Client: What is the target, and where does the binder sit on it?

Consultant: It is cytochrome c oxidase assembly factor 5, from Mucoromycota. The binder, a nanobody, is modelled against a helix and the loop that follows it. All structures and binding effects here are predictions, so they may be mistaken.

Client: Here is the target sequence: MPSSCKEIRQELIDCMLKSKCVLKGNTIKECFQSEHKDDVPEECHSIRKSFAECRRGMIDPRMRFRGNKTQ

And the starting nanobody: QVQLVESGGGVVQPGRSLRLSCAASGFTSGYYLNGWYRQAPGKQRELVASIISGVDATNYADSVKGRFTISRDNSKNTMYLQMNSLKPEDTAVYYCARGDVLGSSSAEGAKYWGQGTQVTVSS

Predicted complex (target, then binder):
Amino acid sequence: MPSSCKEIRQELIDCMLKSKCVLKGNTIKECFQSEHKDDVPEECHSIRKSFAECRRGMIDPRMRFRGNKTQ
Amino acid sequence: QVQLVESGGGVVQPGRSLRLSCAASGFTSGYYLNGWYRQAPGKQRELVASIISGVDATNYADSVKGRFTISRDNSKNTMYLQMNSLKPEDTAVYYCARGDVLGSSSAEGAKYWGQGTQVTVSS
């Protein structure tokens, strides 16, 4: 996993460690199942979407070059 | 070898307080849920209070909110449960527990359990 996706993953972990879902005794993986949706803050859902987009960018070659474009 | 040891249980009258302690040893670094659970006779074990290692975030069962406070002393690797305004319904064996939050190992939530300490609230 590229280092940039590792940073987003860490942001997700940090967000989830404060969530009601994890504090109720669930693992982070369990907390993204549909039955726990209301116990996960919307901020954490947004970070999860960003993580998924980062992983999708690794598979699409055009996405890998976006961060290296001129500017 | 990992170990959790509870202490501080006893018999008290309604309205009184107790403070439970849970000393932890042998754990590696990681993201752990630290929790107090209780089990009354004939009932399933329930989560009473929890705190994540290295974070101030806490959670409480509705039945104990405002009466119980979980805390940690990182220098002693010890977790506490301050139980105020105790009621007969709080009578149970209290267990401390520590579970891996990333989900790499535990099937039952908390992976490691203490031996339990009896709390009895009776007139």

How do they meet?

Consultant: Numbering runs sequentially along each chain, with no antibody scheme. The binder's CDR1 reaches target Q10, I13 and L17 through Y31, and target L23 and G25 through L33. CDR2 gathers around target L17, K18 and L23, while framework L47 meets target K24. In CDR3, V101 and L102 cover target I13, L17, V22 and I28.

Client: Each trial makes replacements in the best binder so far, which I'll call the reference. Does A57G+L102D make it bind better?

Consultant: No, predicted binding is far worse. Binder A57 rests against target K18 and L23, and binder L102 against target I13, but the variant cannot be placed reliably. Removing a methyl group and putting a charge beside a hydrophobic residue could both be costly.

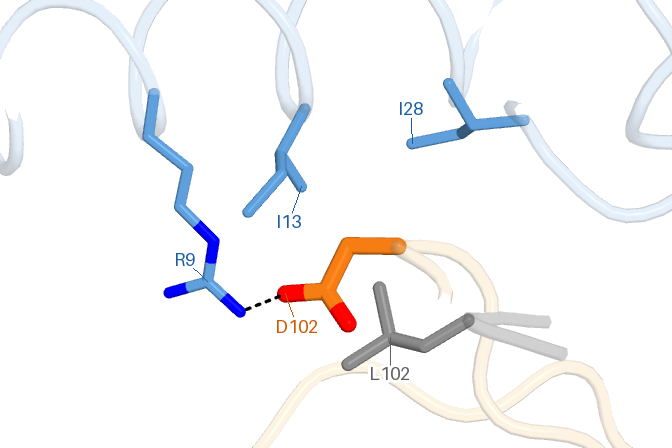
L102D is shown with the old side chain gray, the new one orange, and target R9, I13 and I28 blue. These views use one predicted model apiece and draw its polar contacts as dashes; some don't hold up in repeat predictions, and the text doesn't count them.

Client: Is Y31F+N59S stronger or weaker than the reference?

Consultant: Weaker, by prediction, with no dependable pose. Phenylalanine lacks the hydroxyl that lets tyrosine hydrogen-bond to target Q10, and serine may fall short of target L23, which binder N59 touches. Either could be responsible.

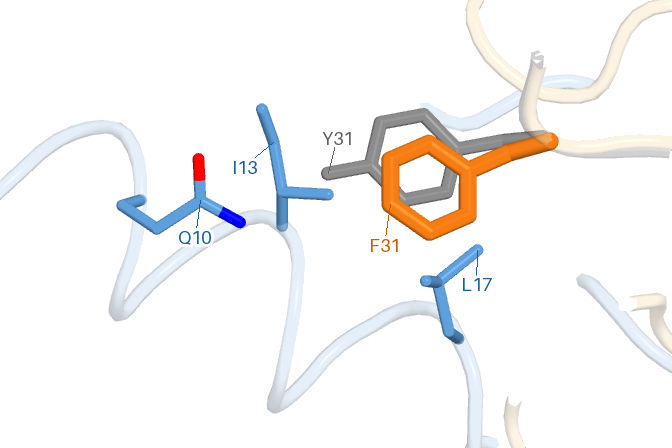
Y31F is shown beside target Q10, I13 and L17.

Client: Does A57L+D100T help or hurt?

Consultant: It hurts predicted binding badly. Leucine adds bulk where alanine meets target K18 and L23, while threonine replaces a CDR3 aspartate that only grazes target T27. The variant's placement is uncertain, so contacts cannot settle the cause.

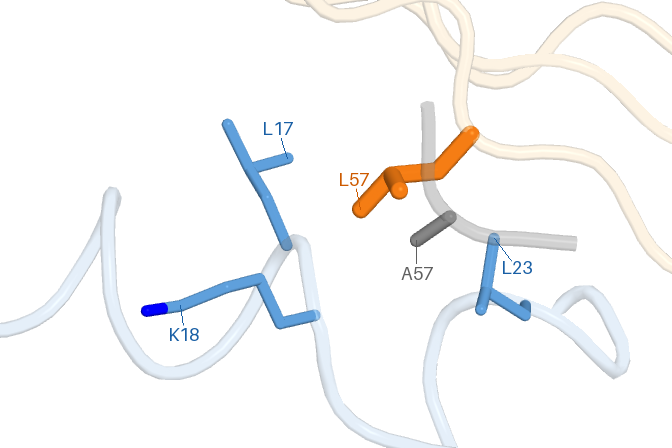
A57L is shown beside target L17, K18 and L23.

Client: Briefly, V55W+V101I and binding?

Consultant: The pair is predicted to impair it. Binder V55 lies against target L17 and K18. Binder V101 fits against target L17, V22 and I28, with a backbone-to-backbone hydrogen bond to the last. Larger side chains may crowd these spots, though no trustworthy pose shows it.

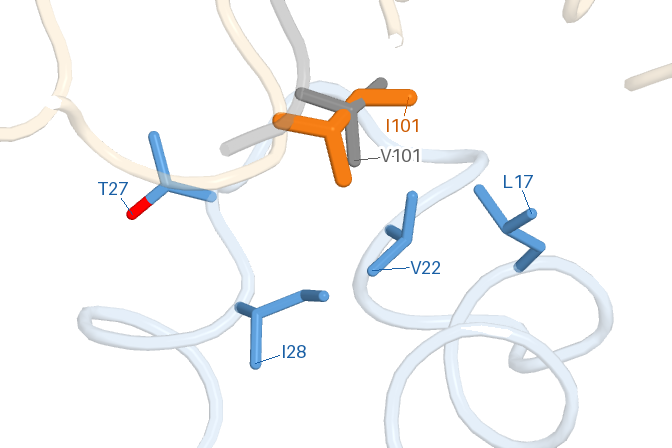
V101I is shown among target L17, V22, T27 and I28.

Client: Does A57F make it bind better?

Consultant: No, predicted binding stays about the same. The ring keeps alanine's contacts with target K18 and L23 and adds L17, but binder V55 loses target K18. Gain and loss may cancel, and the reference stands.

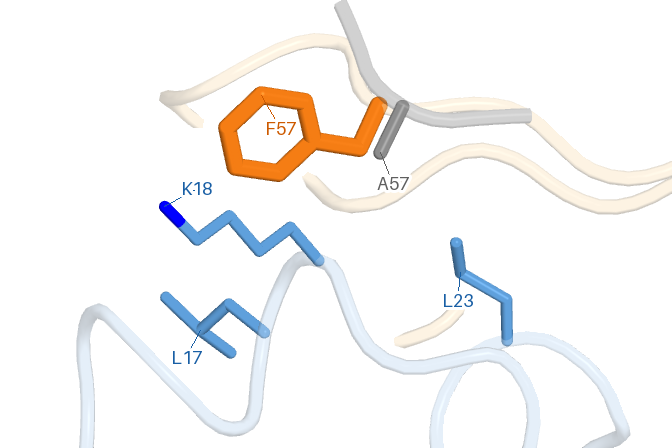
A57F is shown with target L17, K18 and L23.

Client: Is the L33I variant stronger or weaker?

Consultant: It is expected to be weaker. Leucine sits against target L23 and G25, and the isoleucine variant has no reliable placement. Both are hydrophobic and equal in size, so branching nearer the backbone may suit this surface less well.

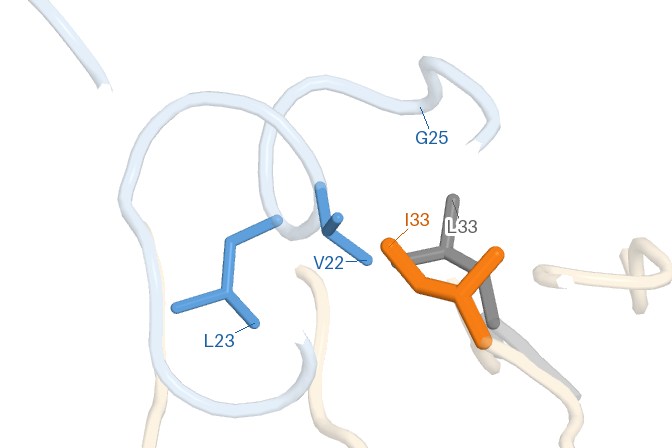
L33I is shown beside target V22, L23 and G25.

Client: Does D100N help or hurt?

Consultant: It helps in the prediction, and becomes the reference. Like aspartate, asparagine only brushes target T27. Nearby, however, binder G103 gains a backbone hydrogen bond to target T27, and binder S106 gains hydrogen bonds to target E30. Removing a negative charge may let CDR3 settle nearer that glutamate.

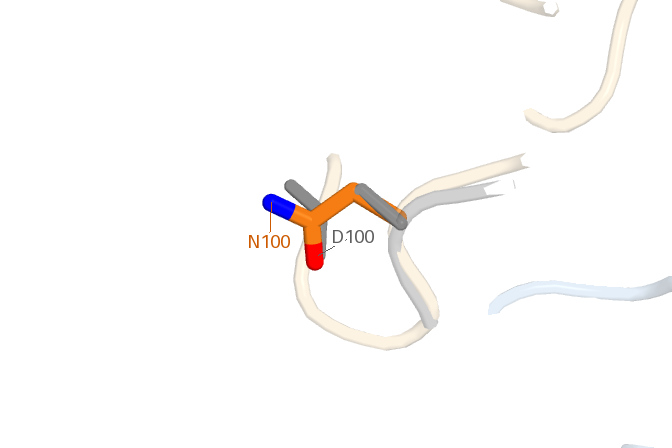
D100N is shown with no target residue close enough to draw.

Client: What does T58Y+G99L do to binding?

Consultant: It improves computed binding, and both replacements join D100N in the reference. Binder G99 has no steady contact, whereas leucine leans on target T27. Binder position 58 only skims target L23 either way. The new packing is a plausible reason, but this trial does not separate the two.

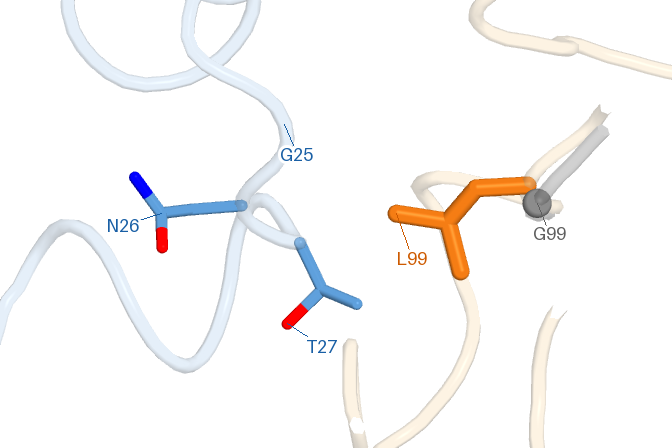
G99L is shown beside target G25, N26 and T27.

Client: Does S50F+S106H make it bind better?

Consultant: No, it is predicted to bind far worse, and no clear pose emerges. Binder S50 hydrogen-bonds to the backbone of target L23, and binder S106 to target E30. Rings in place of these small hydroxyl side chains could break those bonds or crowd the interface.

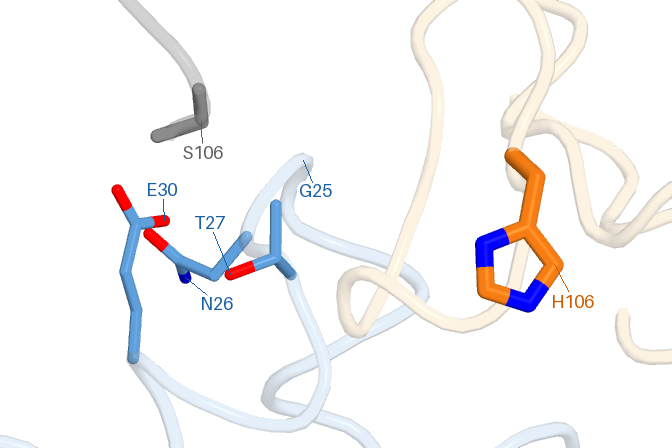
S106H, laid onto the earlier design's pose, is shown with target G25, N26, T27 and E30.

Client: Is V55L+V101S stronger or weaker than the reference?

Consultant: Much weaker, as modelled, with its placement unresolved. Serine offers little to replace valine's hydrophobic contact with target V22 and I28. The longer leucine beside target L17 and K18 may also contribute.

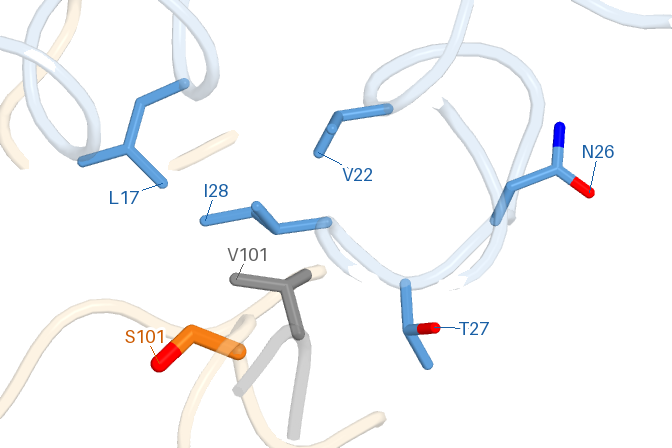
V101S, laid onto the earlier design's pose, is shown with target L17, V22, N26, T27 and I28.

Client: Does A57I help or hurt?

Consultant: It hurts greatly in the prediction. Alanine now touches only target L23. Isoleucine adds target K18, but binder V55 loses both target L17 and K18. Since phenylalanine is tolerated in the starting design, the trouble may be branching near the backbone that displaces a neighbour, more than size.

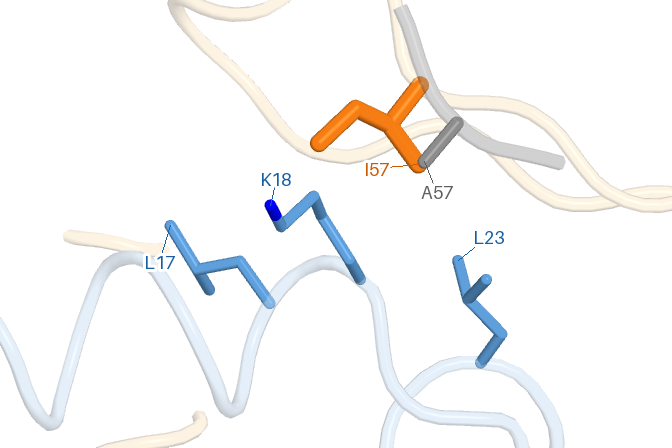
A57I is shown beside target L17, K18 and L23.

Client: Briefly, L33F and binding?

Consultant: Predicted binding improves, and F33 is carried forward. The ring retains leucine's contacts with target L23 and G25 and adds K24, while binder I52 gains target V22. A broad, flat side chain seems to cover this helix end more fully.

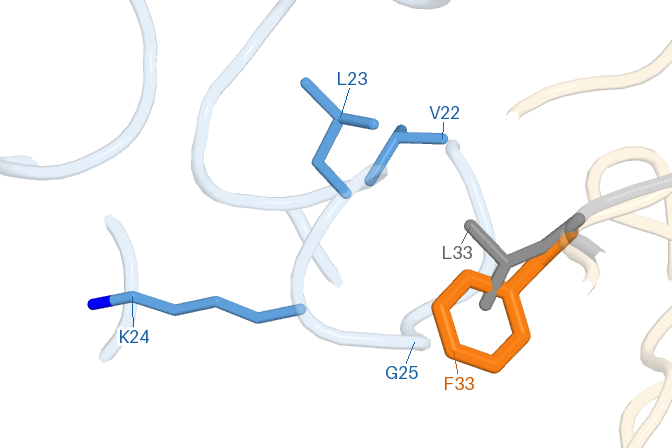
L33F is shown with target V22, L23, K24 and G25.

Client: Does Y58T+V101Q make it bind better?

Consultant: No, computed binding is far worse. Binder position 58 still hardly reaches target L23. Glutamine, though, holds no steady contact, losing valine's packing against target V22 and I28 and the backbone hydrogen bond. That suggests Q101 is at fault, without excluding the return to threonine.

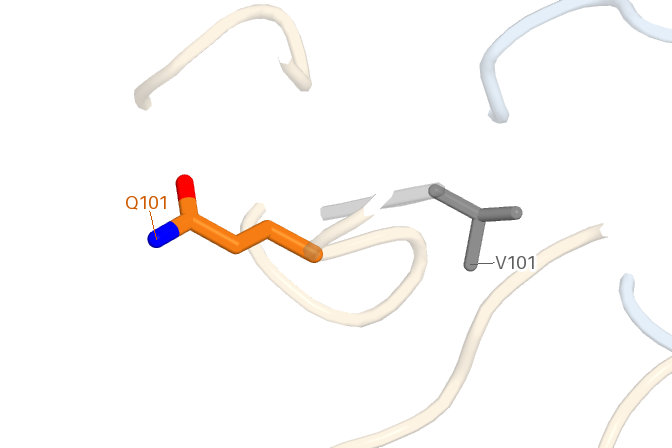
V101Q is shown with the old binder laid onto the new pose and no target residue close enough to draw.

Client: Is Y31F+V101Q stronger or weaker?

Consultant: Far weaker, the prediction says. Binder F31 keeps target L17 but loses I13 and the hydrogen bond to Q10. Binder Q101 keeps target V22 but neither contact with I28, and binder L99 loses a contact with target N26. With both CDR1 and CDR3 loosened, neither replacement can take sole blame.

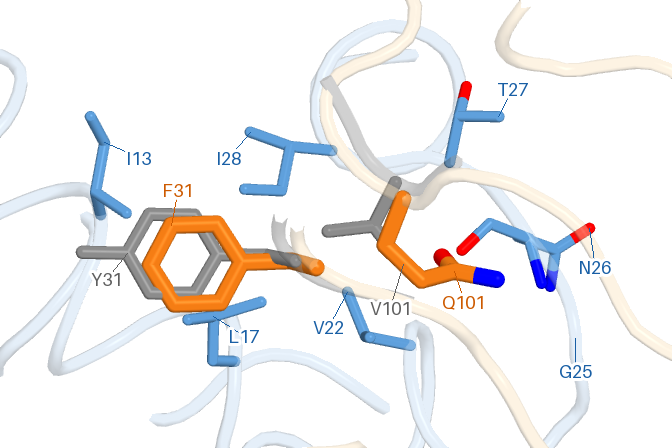
Y31F+V101Q is shown with target residues including I13, L17, V22 and I28.

Client: Does V101M help or hurt?

Consultant: It hurts modelled binding. Methionine preserves the packing against target V22 and I28 and the backbone bond, and even adds target L17, so the contacts don't explain it. Holding a flexible side chain still may cost more than holding compact valine.

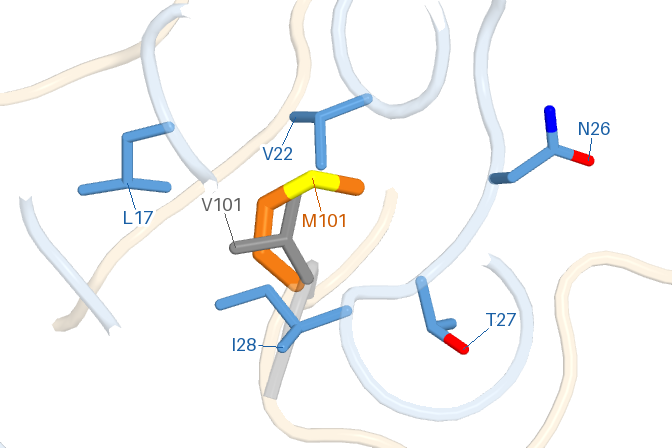
V101M is shown among target L17, V22, N26, T27 and I28.

Client: And F33Y's effect on binding?

Consultant: It is predicted to impair it. Tyrosine touches target L23, K24 and G25 just as phenylalanine does, but binder L47 loses target K24. The added hydroxyl may nudge the packing or be awkward to bury.

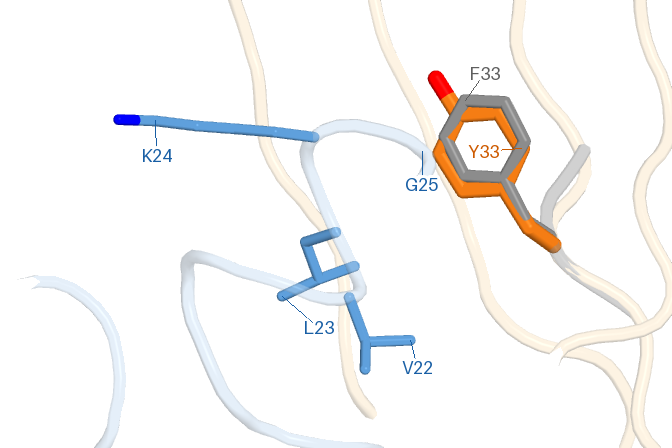
F33Y is shown beside target V22, L23, K24 and G25.

Client: Does S50Y make it bind better?

Consultant: No, expected binding is far worse, with no convincing pose. Serine's short reach suits its hydrogen bond to the backbone of target L23. Tyrosine holds its hydroxyl much farther out, and there is probably no room for a ring, which also fits the trial containing S50F.

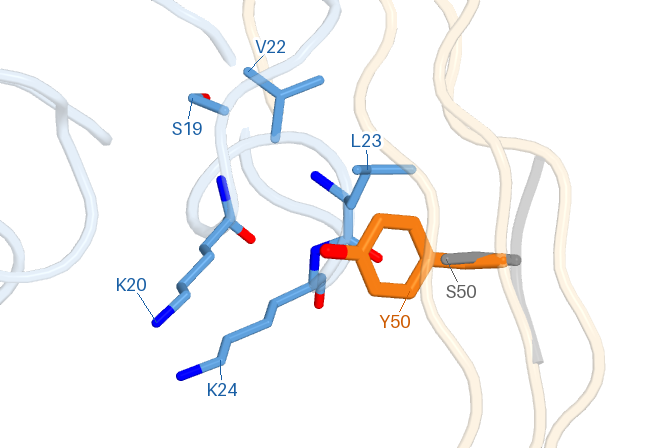
S50Y, laid onto the earlier design's pose, is shown with target S19, K20, V22, L23 and K24.

Client: Is L102W stronger or weaker than the reference?

Consultant: Neither, it is predicted to be about on par, so leucine stays. Tryptophan keeps the contact with target I13 and extends to R9 and I28. Touching more residues brings no evident advantage here.

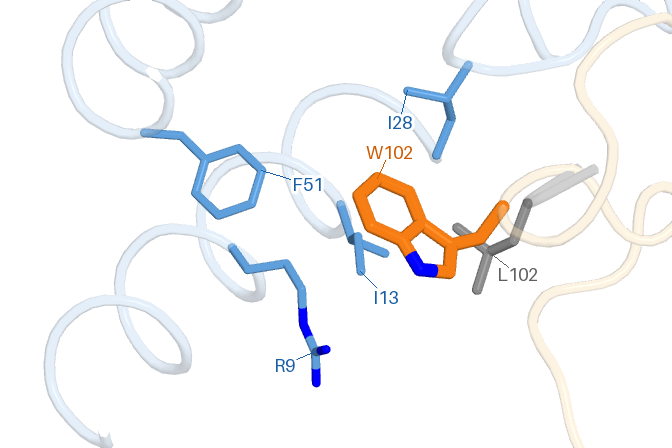
L102W is shown with target R9, I13, I28 and F51.

Client: Which design is best overall?

Consultant: The one carrying L33F+T58Y+G99L+D100N. It is predicted to bind far better than the start, and its interface is modelled with confidence.

Its sequence is: QVQLVESGGGVVQPGRSLRLSCAASGFTSGYYFNGWYRQAPGKQRELVASIISGVDAYNYADSVKGRFTISRDNSKNTMYLQMNSLKPEDTAVYYCARLNVLGSSSAEGAKYWGQGTQVTVSS

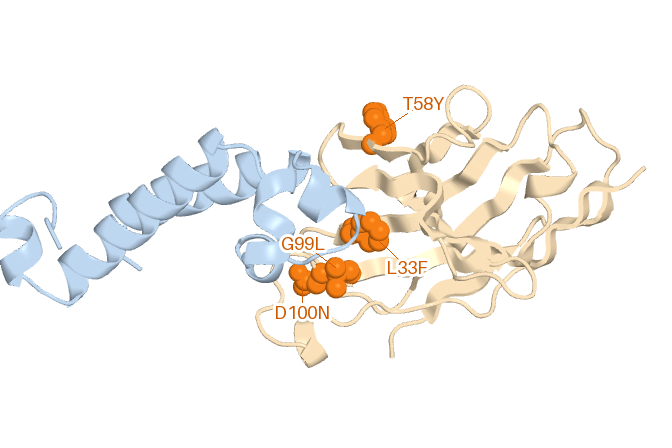
The whole final complex is shown with the target pale blue, the binder pale orange, and side chains that differ from the start as orange spheres.

Client: So what does this target want from a binder?

Consultant: The predictions favor closely fitted hydrophobic cover over target I13, L17, V22, L23 and I28, secured by hydrogen bonds. In the binder's CDR1, that means tyrosine at 31, bonding to target Q10, and a plain aromatic ring at 33. In CDR2, it means small serine at 50 for the backbone of target L23, with binder I52, V55, A57 and N59 packing around it and framework L47 against target K24.

In CDR3, they favor compact valine at 101, its backbone bonded to target I28, and neutral asparagine over aspartate at 100. Leucine or tryptophan serves at 102. Binder L99 covers target N26 and T27, though its benefit is seen only together with binder Y58.

They argue against rings at binder position 50, isoleucine at 33 or 57, tyrosine in place of F33, and methionine at 101. Polar residues at 101 also look unfavorable, although they appear only in paired replacements. An added contact is no guarantee of better predicted binding, particularly when a neighbouring residue loses its own.